# Mutations in a minibinder against a carboxymuconolactone decarboxylase family protein

Target, from Actinomycetes (possibly one domain of the protein): MPFGGSLARRESELVILTVATERRCEYEREHHRLLGRRAGLTPAEIEGILADETVASLSPREQVLRESARVLVRTKDLDDVQWAALRRMTTEREAIELLLLVGHYDVLATTLTTLRLEPDKHR

Starting binder, 88 residues: SPEDDQARVNSVRVIAVLRAMKAAYEREKAKNERLARNTGSDRLRDIYQTIARTLAKLIKGLEDFELELQRRIAVLDARKRAEEAANN

A model of the two together, with the target as the first chain:
């Protein structure tokens, strides 16, 4: 697909950090703190996301991506109002990518947490 | 150190998880590529292709995470060698 079918790397990392925060998954938080910086999130944005705080510097599209990720982790779905809010800001391809991205990091967090796998202090 | 030993064990076990997930996603990607080729529906073809391309991105993410953990294991192994040399 030549255009409009993919989340930007900054947007993907925003979503991943949101999932990591919701799941309190230390491997995901640590790995994606660095990747988020490389993808263009500022330290203040990253720490605000990880602390589950308002991050005023995010664009309206990014605020919707973040909120959609939270809802997906918490409820495993989006209701019609939440879906409409997402689709006003994304193409269908981007929305599908978001669903898969959130699902993947949620499953990874469940697997690591249930197996009691935690990173060392020397990451 | 006992902490370093546990960190190494955890890193190895996480790599095993990542490899299992990668293998499953490779199979699911291939499935969606076949579905895209076999459907006459433009909408379904677009959905299957989007799923396959997204799975490719997730596979790359799993590979990147594994590489980071392999580097961490190498650091822990080097630290252990230095500890053993210091104790002789």
């Amino acid at each position: 697909m030549p255009f409009g079918g993919s989340l930007a790397r900054r947007e993907s990392e925003l979503v991943i950090l949101t999932v990591a925060t919701e799941r309190r998954c230390e491997y995901e938080r640590e790995h994606h703190r660095l990747l988020g910086r490389r993808a263009g999130l500022t330290p203040a944005e990253i720490e605000g996301i990880l602390a589950d705080e308002t991050v005023a510097s995010l664009s309206p599209r990014e605020q919707v991506l973040r909120e959609s990720a939270r809802v997906l982790v918490r409820t495993k779905d989006l209701d019609d109002v939440q879906w409409a809010a997402l689709r006003r800001m994304t193409t269908e391809r981007e929305a599908i990518e978001l669903l898969l991205l959130v699902g993947h990091y949620d499953v990874l967090a469940t697997t690591l947490t249930t197996l009691r796998l935690e990173p060392d202090k020397h990451r | 150190s006992p902490e370093d030993d546990q960190a190494r064990v955890n890193s190895v076990r996480v790599i095993a998880v990542l490899r299992a997930m990668k293998a499953a996603y490779e199979r699911e990607k291939a499935k969606n590529e076949r579905l895209a080729r076999n459907t006459g529906s433009d909408r379904l073809r677009d959905i299957y292709q989007t799923i396959a391309r997204t799975l490719a991105k997730l596979i790359k993410g799993l590979e990147d995470f594994e590489l980071e953990l392999q580097r961490r294991i190498a650091v822990l192994d080097a630290r252990k060698r230095a500890e053993e040399a210091a104790n002789n």

Two binder helices cover a mostly helical site. It includes the target's hydrophobic Ile96, Leu100, Leu108 and Leu112, its charged Glu92, Arg93 and Glu97, its ring-bearing Tyr27, His31 and His104, and its loop from Arg116 onward. All structures and binding outcomes here are computed, with no affinity measurements behind them.

## Round 1: R43Y+E66D

Both mutations lie in binder helix 2, where Arg43 forms a salt bridge with target Glu92 and Glu66 has no steady contact. The predicted outcome is a large gain of affinity, and both are carried forward.

Tyr43 hydrogen-bonds to Glu92 and packs against it, while Asp66 stays free. The binder shifts, bringing its Asn10 to target Arg116 and its Val14 to target Leu115. Tyrosine is the likelier contributor, though neither mutation is tested alone.

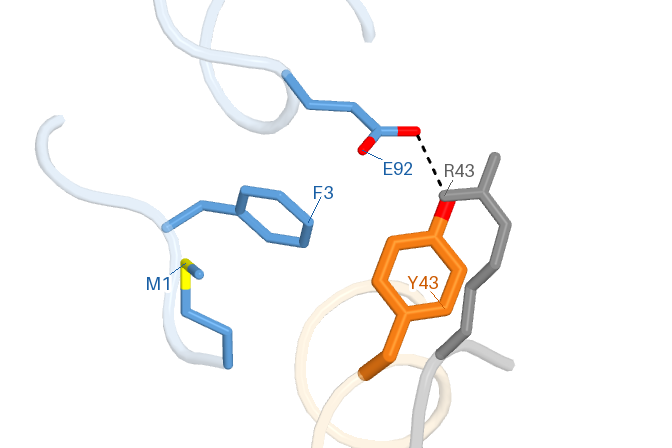
R43Y near target Met1, Phe3 and Glu92, with the old side chain gray, the new one orange and target residues blue. In every panel, a dashed line is a polar contact in that particular model; the text counts only contacts that most of the models share.

## Round 2: F65M

Phe65, in helix 2, lies against target Tyr27, Leu112 and Leu117. The model suggests that F65M loosens binding relative to the best design so far.

Met65 reaches only target His31. A flexible chain probably cannot cover this hydrophobic patch as the ring does.

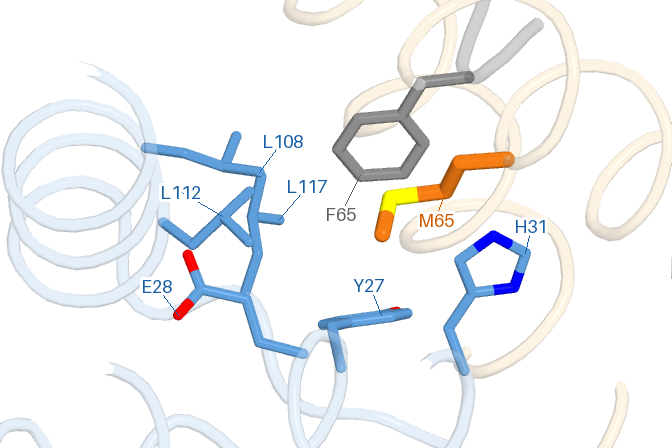
F65M with target Tyr27, His31, Leu112 and Leu117.

## Round 3: I47G

Ile47, in helix 2, rests on target Glu92 and Ile96. I47G is predicted to weaken binding greatly.

Gly47 holds no steady contact, and the binder shifts, losing its grip on target Leu115 and Arg116. Glycine likely leaves a gap and destabilizes the helix.

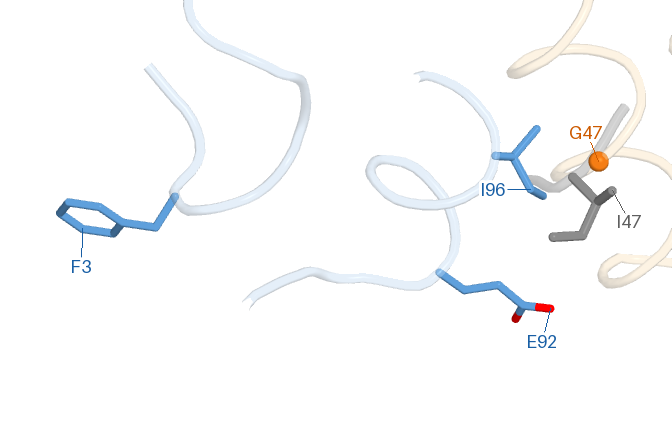
I47G with target Phe3, Glu92 and Ile96.

## Round 4: N10G

Asn10, in helix 1, touches target Arg116 and hydrogen-bonds to its backbone. In the modeled complex, the N10G variant binds less favorably than the best design so far.

Gly10 merely grazes target Leu115 and Leu117. Losing the amide probably removes an anchor on the loop.

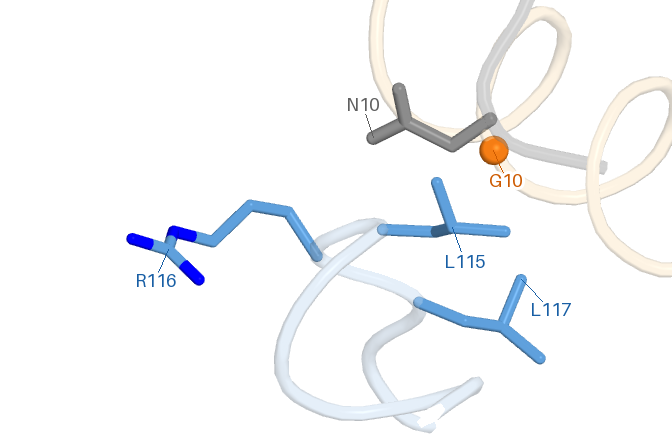
N10G with target Leu115, Arg116 and Leu117.

## Round 5: D42G+I47Y

In helix 2, Asp42 has no lasting target contact, and Ile47 meets target Glu92 and Ile96. The double variant is expected to bind much less tightly.

Tyr47 keeps only Ile96, and Gly42 gains nothing. The ring may fit poorly, or glycine may weaken the helix; the effects cannot be separated.

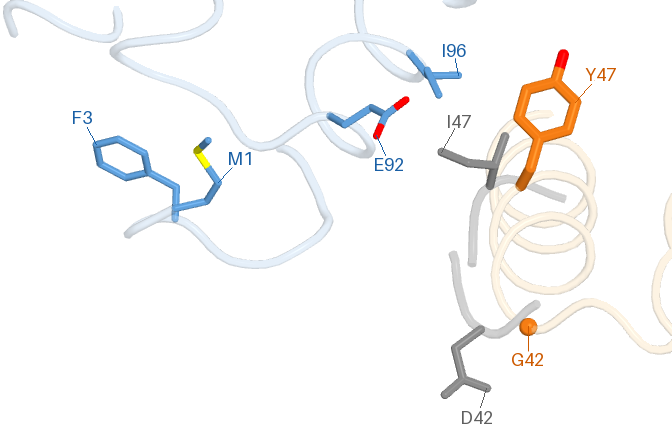
D42G+I47Y with target Phe3, Glu92 and Ile96.

## Round 6: L62R

Leu62, in helix 2, sits against target His104. Following L62R, the complex shows severely impaired predicted binding.

The binder cannot be placed reliably, so its new contacts are unknown. A long, charged side chain plausibly clashes where leucine fits.

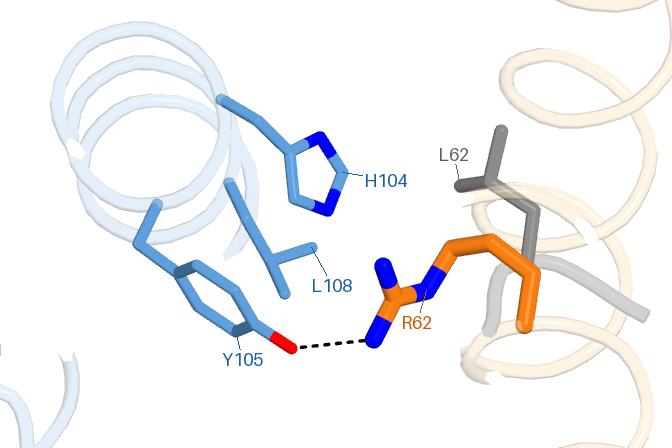
L62R with target His104, Tyr105 and Leu108.

## Round 7: L18K

Leu18, in helix 1, only brushes target Leu108. The predicted outcome for L18K is a large loss of affinity.

Lys18 contacts Leu108 and forms a salt bridge with target Glu28, but binder Asn10 and Val14 lose target Arg116 and Leu115. Accommodating a longer, charged residue may cost more than the bridge returns.

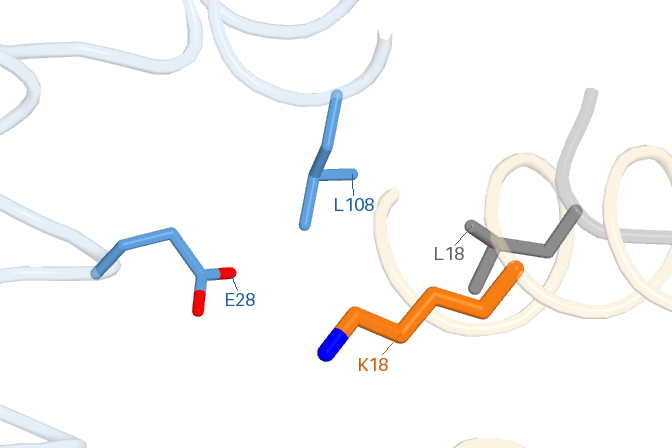
L18K with target Glu28 and Leu108.

## Round 8: Y43F+R72H

In helix 2, Tyr43 hydrogen-bonds to target Glu92, while Arg72 bonds to the backbone of target Glu118 and touches target Asp120. Modeling suggests that the pair loosens binding considerably.

Phe43, lacking the hydroxyl, hardly reaches Glu92, His72 has no steady partner, and the binder shifts. Either lost hydrogen bond could matter.

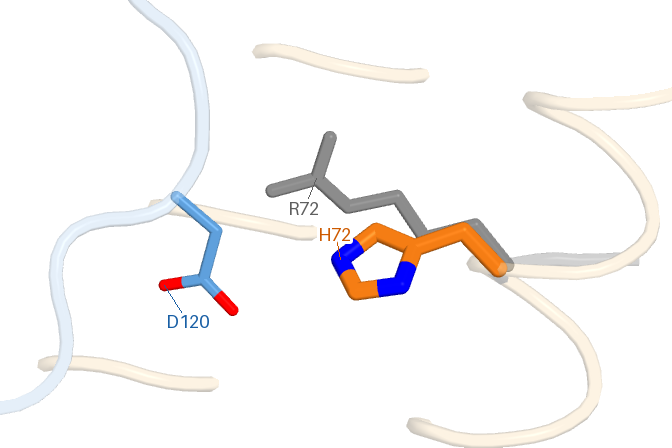
R72H near target Asp120, with the old binder laid onto the new pose.

## Round 9: L58I

Leu58, in helix 2, contacts target His104. L58I is predicted to weaken binding.

Ile58 still touches His104, but the binder moves, exchanging contacts with target Leu115 and Arg116 for others, including target Glu118. Branching next to the backbone may fit this surface poorly.

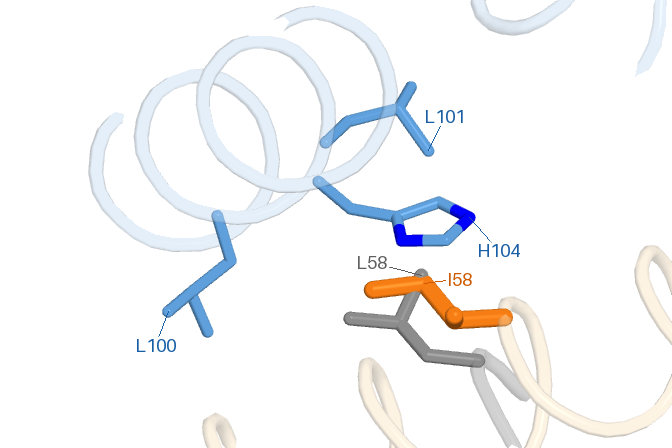
L58I with target Leu100, Leu101 and His104.

## Round 10: R13I

Arg13, in helix 1, lies along target Leu115. In the computed complex, the R13I variant binds less favorably.

Ile13 retains Leu115, while binder Asn10 and Met21 lose packing on target Arg116 and Leu108, respectively. The local contact does not explain the result.

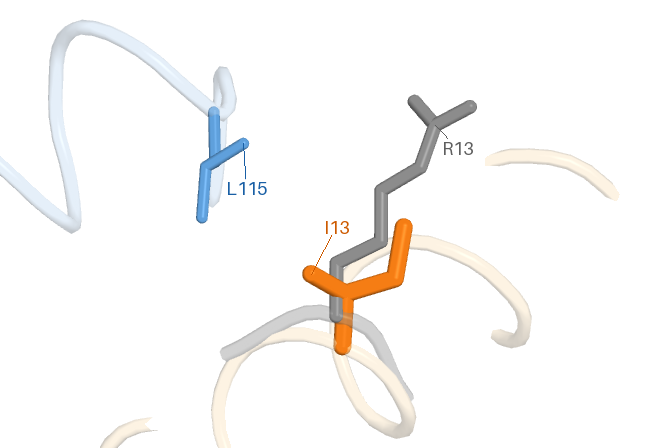
R13I with target Leu115.

## Round 11: L18Y+L58I

Leu18 in helix 1 skims target Leu108, and Leu58 in helix 2 meets target His104. This variant is expected to bind far less tightly than the best design so far.

Tyr18 presses on Leu108 and Ile58 keeps His104, but binder Asn10 and Val14 lose target Arg116 and Leu115. L58I alone has a milder effect, so tyrosine probably adds a penalty, perhaps through crowding.

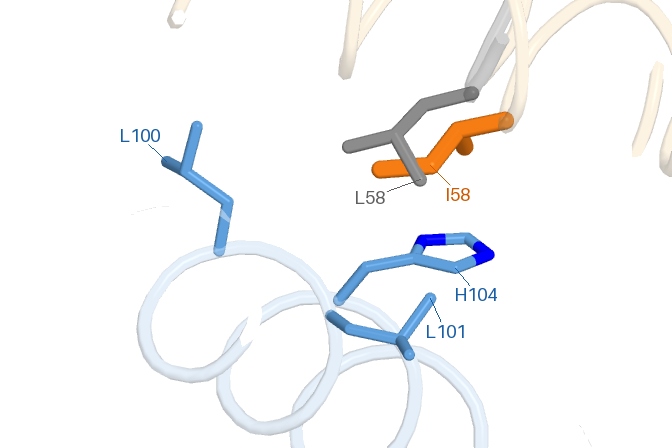
L58I with target Leu100, Leu101 and His104.

## Round 12: D46S

Asp46, in helix 2, packs against target Arg93 and forms a salt bridge with it. After D46S, modeled binding is strongly impaired.

Ser46 keeps only a hydrogen bond to Arg93, and the helix 1 contacts rearrange. The negative charge likely matters, especially with binder Arg53 also close to Arg93.

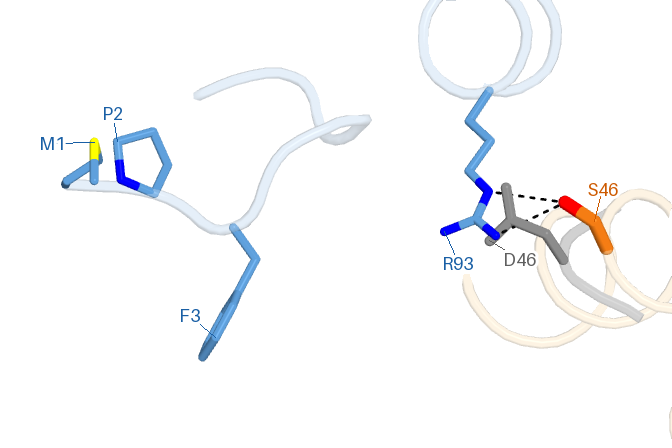
D46S with target Phe3 and Arg93.

## Round 13: L62M

Leu62, in helix 2, borders target His104. The predicted outcome for L62M is a loss of affinity.

Met62 preserves that contact, while binder Asn10 moves from target Arg116 to Leu117 and Glu118. Methionine is tolerated better than arginine, suggesting a preference for hydrophobic residues, with leucine's shape fitting best.

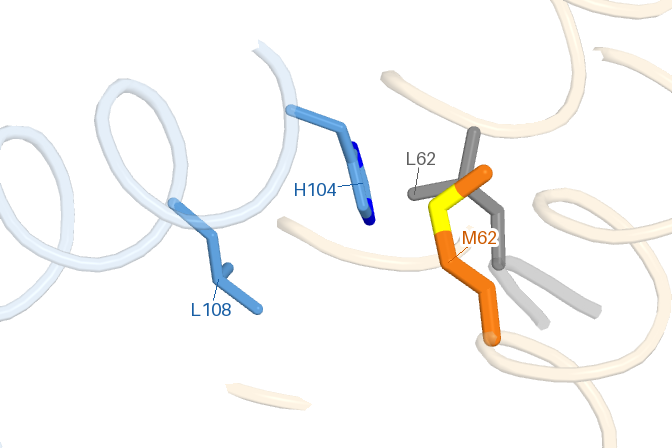
L62M with target His104 and Leu108.

## Round 14: Y43L+L62T

In helix 2, Tyr43 bonds to target Glu92 and Leu62 packs against target His104. The model suggests that these mutations loosen binding sharply.

No dependable binding pose emerges. Leu43 cannot supply tyrosine's hydrogen bond, and Thr62 is smaller and more polar than leucine, so either could be responsible.

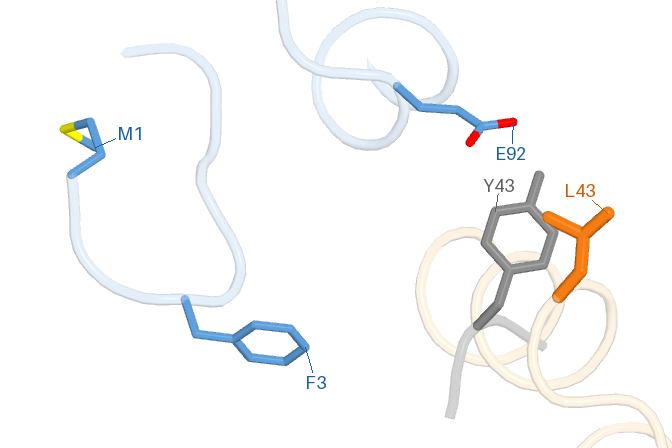
Y43L with target Met1, Phe3 and Glu92.

## Round 15: L58F

Leu58, in helix 2, leans on target His104. L58F is predicted to strengthen binding and is carried forward.

Phe58 spans target Leu100, Leu101 and His104, although binder Thr54 loses target Glu97. The ring probably fills hydrophobic space that neither leucine nor isoleucine reaches.

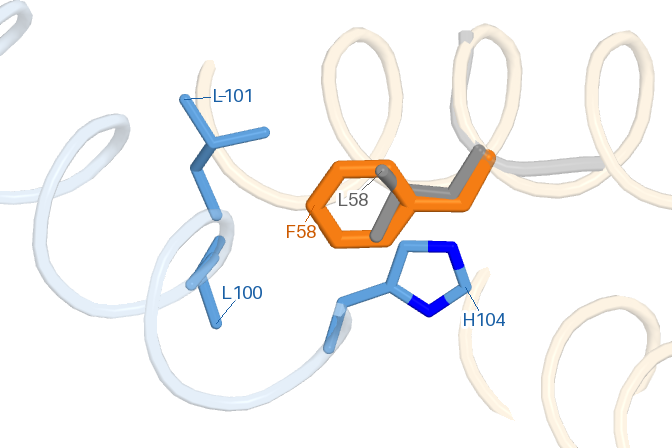
L58F with target Leu100, Leu101 and His104.

## Round 16: E68K

Glu68, in helix 2, makes only glancing contact with target Tyr27. In the modeled complex, the E68K variant binds more favorably than the best design so far, and the mutation is kept.

Lys68 hydrogen-bonds to target His31 and forms a salt bridge with target Asp120. Reversing the charge likely suits this acidic stretch of the loop.

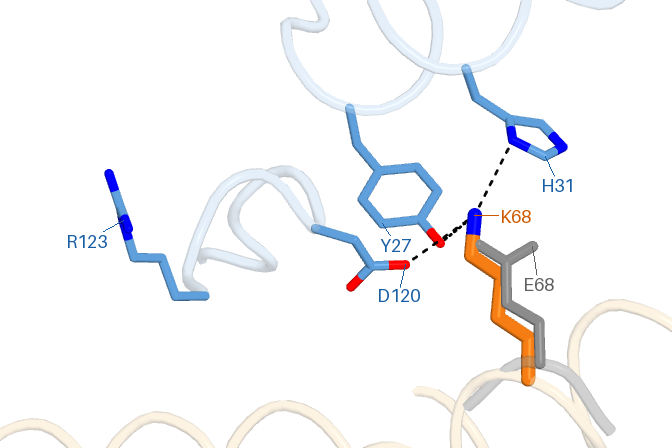
E68K with target Tyr27, His31, Asp120 and Arg123.

## Final design: R43Y+L58F+E66D+E68K

The best design overall has a confidently modeled interface and is predicted to bind far better than the starting binder.

Final sequence: SPEDDQARVNSVRVIAVLRAMKAAYEREKAKNERLARNTGSDYLRDIYQTIARTLAKFIKGLEDFDLKLQRRIAVLDARKRAEEAANN

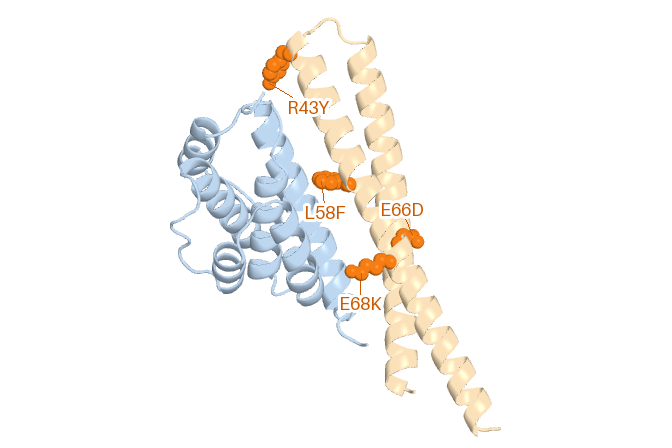
The final complex, with the target pale blue, the binder pale orange and side chains that differ from the start as orange spheres.

## What the target wants from a binder

The predictions favor a hydrophobic center with well-matched shapes: binder Ile47 on target Ile96, Phe58 across target Leu100, Leu101 and His104, Leu62 on target His104, and Phe65 over target Tyr27, Leu112 and Leu117.

Around that center, they favor complementary polar groups: binder Asp46 opposite target Arg93, Lys68 opposite target Asp120, and Asn10 bonded to the backbone of target Arg116. Binder Tyr43 at target Glu92 and Arg72 at the target loop also appear useful, though neither is varied alone.

They disfavor glycine at binder positions 10 and 47, isoleucine at 13 and 58, methionine at 62 and 65, positive charge at 18 and 62, loss of the acid at 46, and probably tyrosine at 18. Many variants with weaker predicted binding also lose helix 1 contacts with target Leu115 and Arg116, so a new local contact is best judged alongside its effect on the whole interface.